# Refining a minibinder against a hagfish methyltransferase

## The starting design

The target is phosphoethanolamine N-methyltransferase from the hagfish Eptatretus burgeri, possibly just one domain of it. The binder has 73 residues. All structures and effects on binding described here come from computation rather than experiment.

Target sequence: MRDFPENTFDVVYSQDAILYTMDKFSLFQKFHRWLKPTGRFIMCDFCCGEKPWSEEFQKFADQSGYILWTLSAMAKSLQDAGFAEVHVTDLNQEMVKSMNNYLKYFNDNQAEFVKNFSQAEYDDFVRIWKFREMALEANYYSWGLFEGKKNLL

Starting binder sequence: GVKLNGSGVSGRIALKALLKLLKSLDIKEVLVIFIQENPESESEDEDGKKFWQVVKLSTPELIKIVEEVLAEN

This is the structural model for those sequences.
């Protein structure tokens, strides 16, 4: 990760990137340091439910290289990094709708997909998206929006 | 250039929250973090196989990008 001077940015915006980071707390400390005193963050990312997970979900996370924390663990880590007014919006149901829209799109366009790729590749895409949707519905997988301020100003 | 995901219901909510912030405050410097995959190169950072893209943008530039993405989706 590139480093920046402290007190540089008004906003840090992160989209679906933190799930790959092992040391999330250290990264949040960097975000806090890089922000101006009046600065804010907005982040959206994939998260998880409480353990135990199904064997299938654990394998999915391992194979994908995902380091998943719960919504509450993410929020606590942001607070521990010094952020004020940390607010979490659980958008799991909204992500389920998004996954269903993608599945309908794949189904409606199966012939074109197979023409350009293969039936095997199509089947694999559908299997993965269906698994993601099922994991969201079962609350093993989630997606959230995190907002906060560097300071209480 | 910068590629933000505004597809689906969830992505639109995140971008609308960002847009509201950008328009409501005197914001000049924004750091944007997203993932770019490069299958032909090896990652040498501590995050593994993925390359983070970290982009500094002015507020007018980012507003334009977000509004275009929201209009398309």
């Amino acid at each position: 990760m590139r480093d920046f001077p402290e007190n540089t940015f008004d906003v840090v915006y992160s989209q679906d990137a933190i799930l790959y980071t092992m040391d999330k707390f250290s990264l949040f400390q960097k975000f806090h340091r890089w922000l101006k005193p009046t600065g804010r963050f907005i982040m959206c990312d994939f998260c998880c439910g409480e353990k135990p997970w199904s064997e299938e979900f654990q394998k999915f996370a391992d194979q994908s290289g995902y380091i998943l924390w719960t919504l509450s663990a993410m929020a606590k880590s942001l607070q521990d990094a010094g952020f004020a007014e940390v607010h979490v919006t659980d958008l799991n149901q909204e992500m389920v709708k998004s996954m269903n829209n993608y599945l309908k799109y794949f189904n409606d366009n199966q012939a074109e997909f197979v023409k350009n790729f293969s039936q095997a590749e199509y089947d694999d895409f559908v299997r993965i998206w269906k698994f993601r949707e099922m994991a969201l519905e079962a609350n093993y997988y989630s997606w959230g929006l995190f907002e906060g301020k560097k300071n209480l100003l | 250039g910068v590629k933000l995901n505004g597809s689906g219901v969830s992505g639109r909510i995140a971008l609308k929250a960002l847009l509201k912030l950008l328009k409501s405050l005197d914001i000049k410097e924004v750091l944007v973090i997203f993932i770019q995959e490069n299958p032909e190169s090896e990652s040498e950072d501590e995050d593994g196989k993925k390359f983070w893209q970290v982009v500094k943008l002015s507020t007018p530039e980012l507003i334009k990008i977000v509004e275009e993405v929201l209009a398309e989706n």

The binder's first strand pairs with the target strand running from Val11 to Gln15, placing binder Leu31 among target Phe4, Phe9, Val12 and Trp34. The binder's first helix reaches from target Ser98 and Trp143 across to Ile42 and Arg40. On its second strand, Trp52 rests against target Met1, Ala17, Ile18, Thr21 and Leu27.

Each candidate is built from the running best and compared with it. Replacements are always in the binder, and target residues are marked as such.

## Glutamate in place of Lys28, valine in place of Ile33

Loop residue Lys28 makes a backbone hydrogen bond to target Asp10. Ile33 pairs with the target strand and packs against target Ser14 and Phe31.

This candidate is expected to make little difference, so the running best stands. Valine, another branched residue suited to strands, keeps isoleucine's contacts. Glu28 puts like charges close together, but the bond to target Asp10 survives, probably because it uses the backbone.

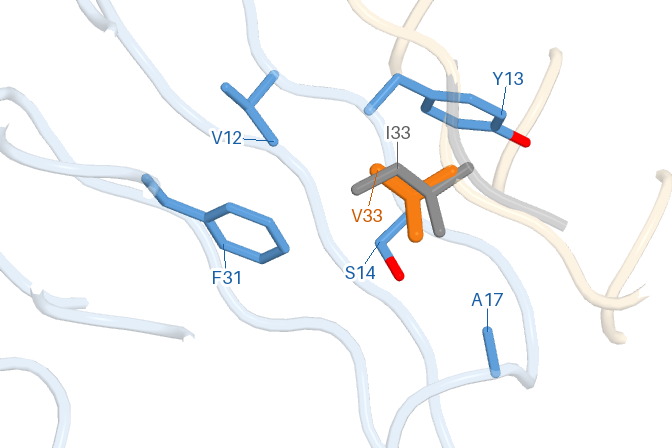
Valine in place of Ile33 near target Tyr13, Ser14 and Phe31, with the old side chain gray, the new one orange and target residues blue. Only one of the repeated predictions is pictured each time, with dashes for its possible hydrogen bonds; the discussion ignores those that don't recur across predictions.

## Serine in place of Asn5, methionine in place of Leu21, lysine in place of Glu29, glutamate in place of Asp45

Asn5 makes a backbone hydrogen bond to target Gln15, and helical Leu21 lies against target Val11, Arg40 and Ile42. Glu29 joins the strand pairing beside target Phe9, while Asp45 only grazes target Met1.

Predicted binding is essentially unchanged, and the replacements are dropped. Ser5 keeps the hydrogen bond, and Met21, similarly hydrophobic, covers the same patch as leucine. Lys29 adds contact with target Thr8, while Glu45 and Val54 lose touch with target Met1.

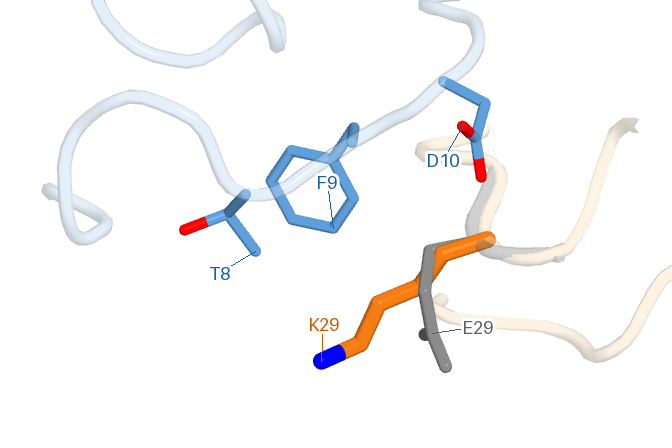
Lysine in place of Glu29, beside target Thr8, Phe9 and Asp10.

## Lysine in place of Leu4 and of Leu21

Leu4, in the opening loop, brushes target Tyr13 and Gln15. Leu21 covers target Val11, Arg40 and Ile42.

The pair is expected to hurt and is discarded. No reliable pose emerges, so new contacts cannot be read. Lys21 would bring positive charge onto a largely hydrophobic patch beside an arginine, which could explain why it fares worse than methionine, although Lys4 may share the blame.

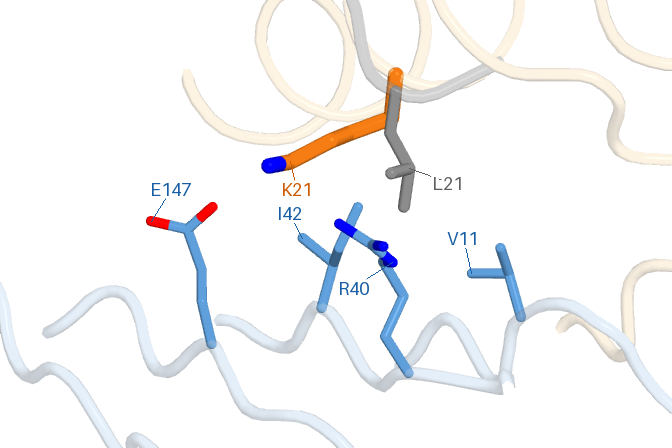
Lysine in place of Leu21, with target Val11, Arg40, Ile42 and Glu147.

## Arginine in place of Asn5 and of Leu25, phenylalanine in place of Ala17, tyrosine in place of Phe34

Asn5 bonds to target Gln15, and Leu25 leans on target Arg40. Helical Ala17 scarcely reaches target Ile42, Leu145 and Glu147, and Phe34 skims target Gln15 and Ala17.

No real change is expected, and the running best stays. Arg5 keeps the backbone bond and Tyr34 remains peripheral. Phe17 packs where alanine fell short, but Leu18 loses target Ile42, Leu21 loses target Val11, and Arg25 nears the like-charged target Arg40. Gains and losses may cancel.

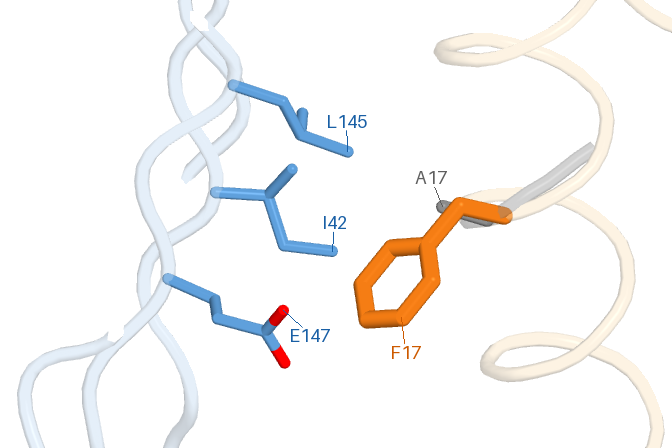
Phenylalanine in place of Ala17, facing target Ile42, Leu145 and Glu147.

## Valine in place of Leu25, glutamate in place of Lys28

Both sit in the loop between helix and strand, Leu25 against target Arg40 and Lys28 bonded to target Asp10.

The expected effect is neutral, and neither is kept. The shorter Val25 has no lasting target contact, while Glu28 again preserves the backbone bond. Neither original side chain seems essential.

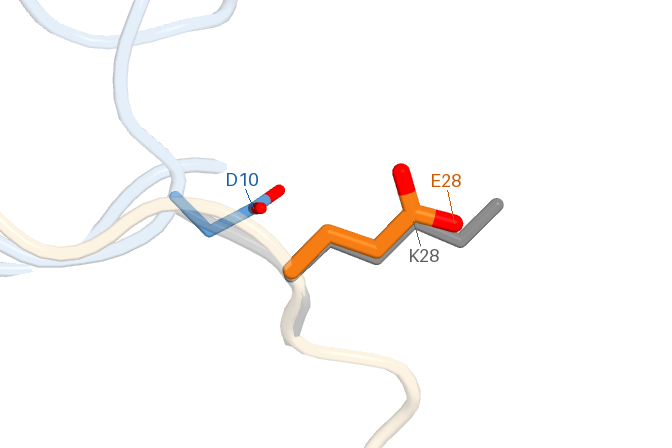
Glutamate in place of Lys28, next to target Asp10.

## Tyrosine in place of Phe34, isoleucine in place of Glu44

Phe34, on the first strand, lightly touches target Gln15 and Ala17. Loop residue Glu44 has no regular target partner.

These replacements are expected to help, and the candidate becomes the running best. Tyr34 stays marginal and Ile44 finds no steady partner, so the contacts do not explain the gain.

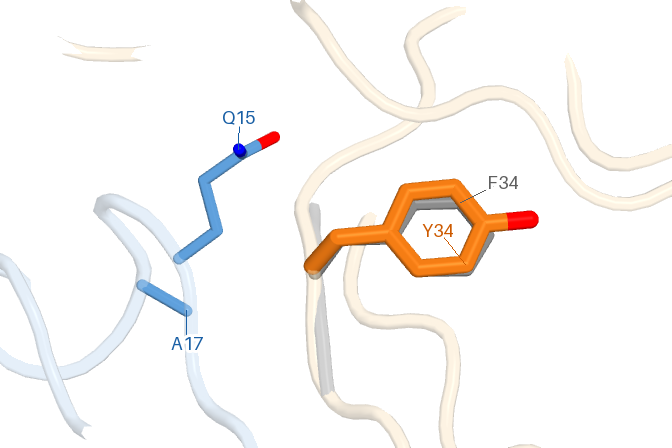
Tyrosine in place of Phe34, near target Gln15 and Ala17.

## Tyrosine in place of Leu25, serine in place of Ile33

Leu25 rests on target Arg40. Ile33 pairs with target Tyr13 and Gln15 and packs against target Ser14 and Phe31.

The combination is expected to help, so both carry forward. Ser33 keeps the pairing and adds a hydrogen bond to target Ser14, while Leu31 takes over contact with target Phe31. Tyr25 makes no steady contact, and Trp52 loses a hydrogen bond to the backbone of target Ala17. Matching a hydroxyl with a hydroxyl is a plausible source of the gain, though serine is not tested alone.

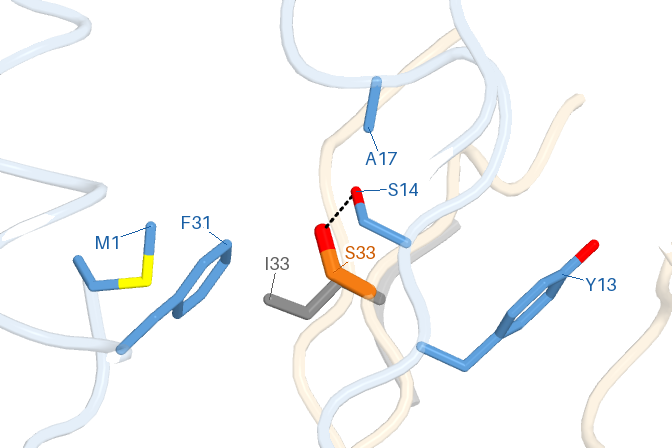
Serine in place of Ile33, with target Tyr13, Ser14 and Phe31.

## Isoleucine in place of Ser10, histidine in place of Ile35, serine in place of Trp52, phenylalanine in place of Lys56

Helical Ser10 nestles against target Glu94, Met95 and Trp143 and hydrogen bonds to target Ser98. Ile35 touches target Ala17 and Tyr20, Trp52 spans target Met1, Ala17, Thr21 and Leu27, and Lys56 meets target Phe9.

This set is expected to hurt badly and is rejected. Ile10 loses the bonds to target Ser98, His35 retains only target Tyr20, and neither Ser52 nor Phe56 holds a contact. New packing elsewhere, including Phe51 against target Tyr20, does not compensate. Removing tryptophan's broad ring is a likely cost, but the causes cannot be separated.

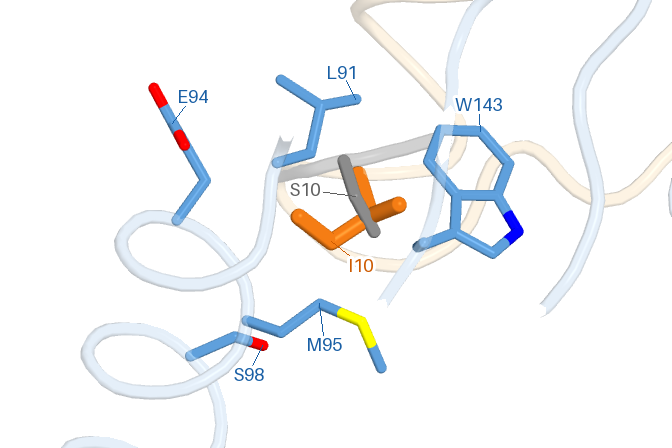
Isoleucine in place of Ser10, among target Glu94, Met95, Ser98 and Trp143.

## Aspartate in place of Ser7, alanine in place of Leu18, methionine in place of Leu31 and of Val32

Ser7 hydrogen bonds to target Tyr102, and Leu18 packs against target Tyr13 and Ile42. Leu31 sits amid target Phe4, Phe9, Val12, Phe31 and Trp34, while Val32 grazes target Tyr13.

The changes are expected to hurt severely, and the running best stands. The binder can no longer be placed with confidence. Shortening Leu18 while reshaping Leu31 may weaken the hydrophobic packing of helix and strand at once.

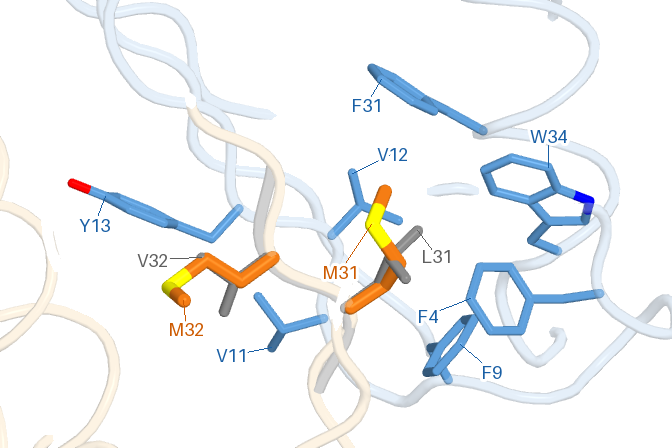
Methionine in place of Leu31 and of Val32, with target Phe4, Phe9, Val12, Tyr13, Phe31 and Trp34.

## Alanine in place of Val9, lysine in place of Glu29

Val9, at the start of the helix, touches target Glu94 and makes a backbone hydrogen bond to target Ser98. Glu29 packs on target Phe9 and pairs with target Asp10 and Val11.

This candidate is expected to help and becomes the running best. Ala9 makes only light contact, while Lys29 keeps the pairing and reaches target Thr8. Nearby, Tyr25 meets target Arg40 and Leu21 loses target Val11, among other shifts. Alanine favors helices, and lysine may suit the acidic target Asp10. However, Lys29 appeared earlier in a neutral candidate, so the credit is uncertain.

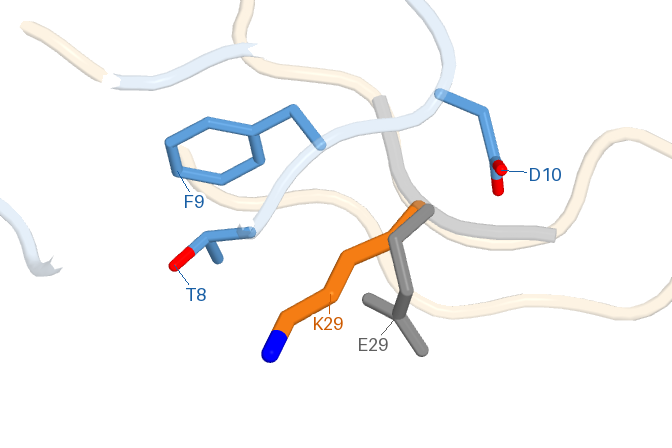
Lysine in place of Glu29, alongside target Thr8, Phe9 and Asp10.

## Threonine in place of Gly8, alanine in place of Ser10, isoleucine in place of Val54, serine in place of Lys56

Gly8 just reaches target Tyr102, and Ser10 now packs only on target Trp143. On the second strand, Val54 touches target Phe4 and Phe9, while Lys56 no longer has a steady partner.

Together these are expected to help, and all are retained. Thr8 packs against target Met95 and Ser98, and Ala10 against target Leu91, Glu94 and Trp143. Ile54 keeps target Phe4 and gains a backbone hydrogen bond to target Arg2, while Ser56 touches target Phe9. Ser7 regains hydrogen bonding to target Tyr102, although some contacts farther along the helix fade. The small residues may seat the start of the helix more snugly.

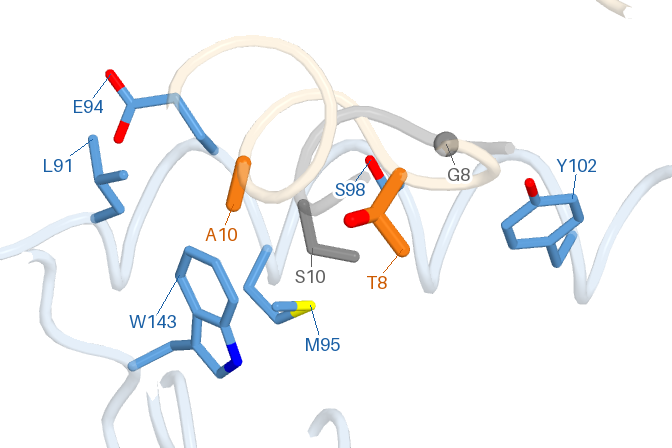
Alanine in place of Ser10 and threonine in place of Gly8 near target Leu91, Met95, Ser98 and Trp143, with the old binder laid onto the new pose.

## Alanine in place of Gly11, threonine in place of Gln36, isoleucine in place of Glu46

Helical Gly11 brushes target Trp143. Neither Gln36, on the first strand, nor loop residue Glu46 holds a target contact.

The candidate is expected to help and takes over as the running best. Ile46 packs against target Tyr20, and Ile44 now reaches target Met1. Ala11 remains marginal and Thr36 makes no steady contact. The loop's added hydrophobic packing may contribute, as may alanine's stronger helix preference.

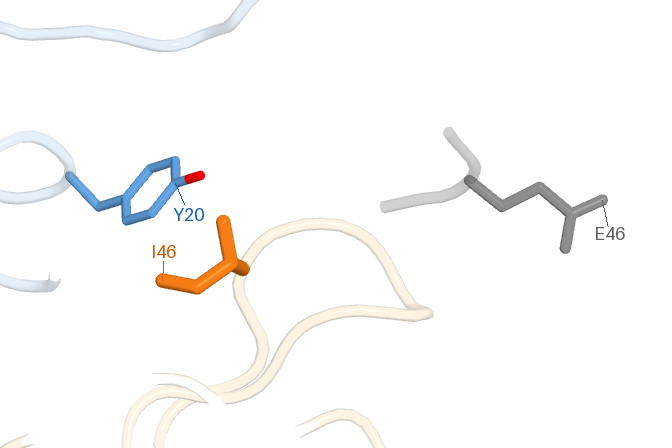
Isoleucine in place of Glu46 beside target Tyr20, with the old binder laid onto the new pose.

## Methionine in place of Leu4, isoleucine in place of Ala10, arginine in place of Ile54

Leu4 now packs against target Tyr13 and Gln15, Ala10 against target Leu91, Met95 and Trp143, and Ile54 against target Met1 and Phe4.

These are expected to hurt greatly, and none is kept. Met4 loses target Gln15 and Arg54 loses target Phe4. Ile10 still packs, but Thr8 and Ala9 give up their hold on target Met95 and Ser98, suggesting that its bulk displaces the helix. A new salt bridge from Glu42 to target Arg2 does not rescue the candidate.

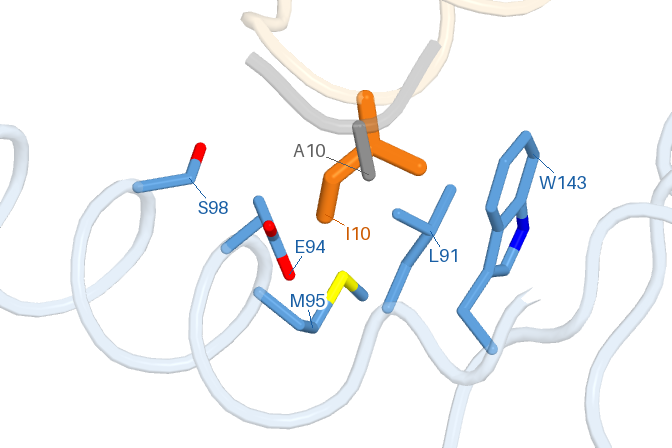
Isoleucine in place of Ala10, with target Leu91, Met95, Ser98 and Trp143.

## Glutamate in place of Ala14, tyrosine in place of Asp26

Ala14 faces target Cys44 and Trp143 from the helix. Loop residue Asp26 barely meets target Asp10.

The pair is expected to hurt heavily and is set aside. No dependable pose is found. Glutamate probably forces bulk and charge into a tight, nonpolar space, although Tyr26 cannot be cleared.

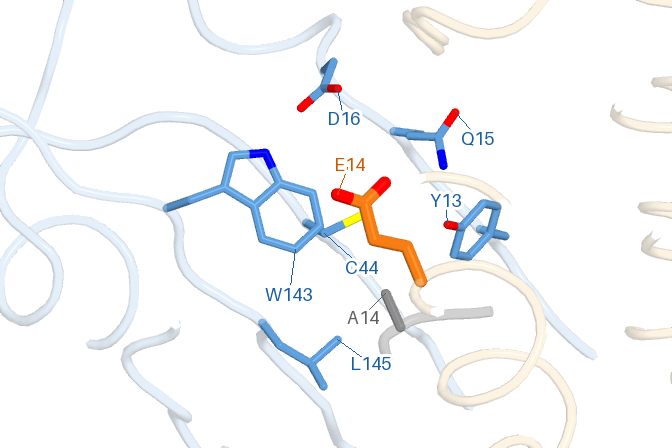
Glutamate in place of Ala14 near target Asp16, Cys44 and Trp143, with the candidate laid onto the earlier design's pose.

## Asparagine in place of Asp26 and of Ser56

Asp26 lies at the fringe of target Asp10, and Ser56 rests on target Phe9.

These are expected neither to help nor to hurt, so the running best remains. Both asparagines keep the old contacts, while Ile54 gains target Trp34 and Lys29 regains pairing with target Val11. These edge positions appear to tolerate modest polar changes.

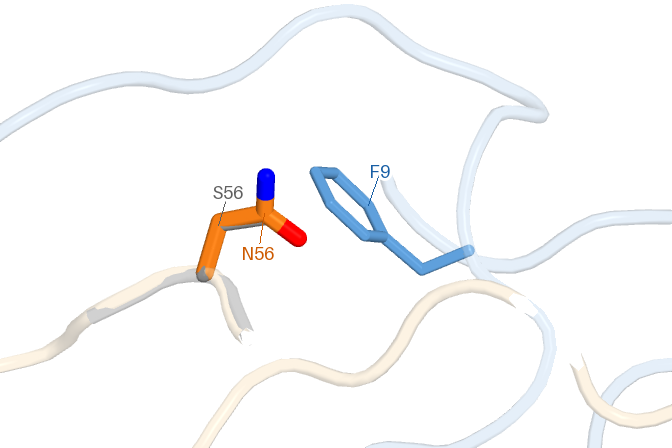
Asparagine in place of Ser56, against target Phe9.

## Asparagine in place of Lys29, arginine in place of Val30, valine in place of Ile44, leucine in place of Ile46

Lys29 packs against target Thr8 and Phe9 and pairs with target Asp10, while Val30 lies on target Val11. Ile44 and Ile46 touch target Met1 and Tyr20, respectively.

This candidate is expected to hurt sharply and is not adopted. Its pose is too uncertain to interpret. The loop replacements are conservative, so suspicion falls on the strand: asparagine is a poor strand former, and arginine puts charge on a hydrophobic contact.

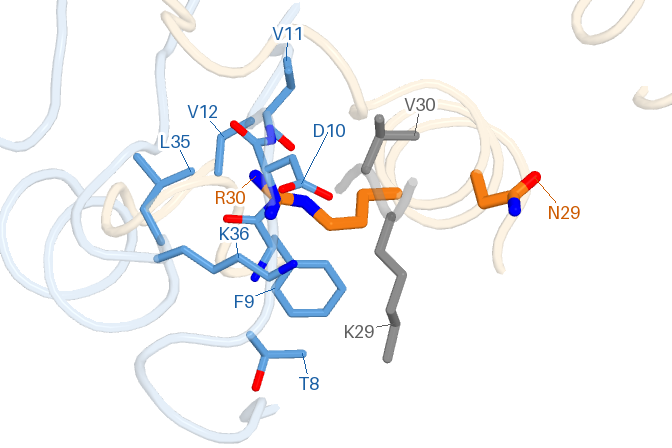
Asparagine in place of Lys29 and arginine in place of Val30 near target Phe9, Asp10 and Val11, with the candidate laid onto the earlier design's pose.

## The final design

The best design overall is the candidate that introduced Ala11, Thr36 and Ile46. It also carries Thr8, Ala9, Ala10, Tyr25, Lys29, Ser33, Tyr34, Ile44, Ile54 and Ser56. It is predicted to bind far better than the start, with a confidently modelled interface.

Final binder sequence: GVKLNGSTAAARIALKALLKLLKSYDIKKVLVSYITENPESESIDIDGKKFWQIVSLSTPELIKIVEEVLAEN

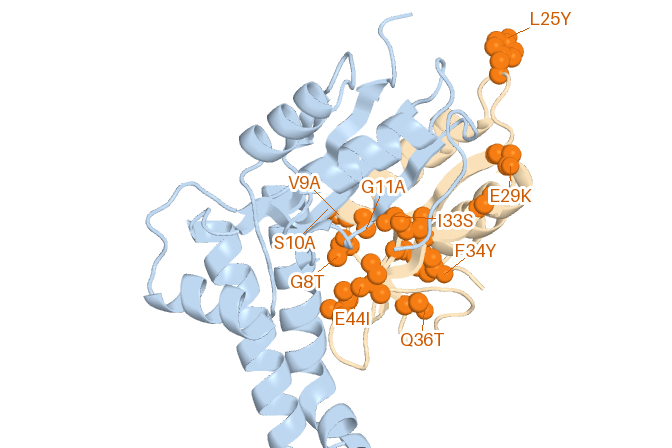
The final complex, with the target pale blue, the binder pale orange and side chains that differ from the start as orange spheres.

## What this target wants

Because the replacements came in groups, preferences at single positions are inferences. The predictions favor a binder strand paired along target Asp10 to Gln15, with hydrophobic Val30 on target Val11, Leu31 in the aromatic cluster, and Ser33 offering a hydrogen bond to target Ser14.

On the helix, they favor small residues at binder positions 10 and 14, facing target Trp143, followed by larger hydrophobic ones at 18 and 21 over target Ile42. Across the interface, they favor Trp52's broad ring and hydrophobic side chains at 46 and 54 against target Tyr20 and Phe4. Binder positions 5, 25 and 28 appear permissive.

The predictions argue against bulk at binder position 10, charge at 14, 21, 30 or 54, and shrinking Leu18 or Trp52.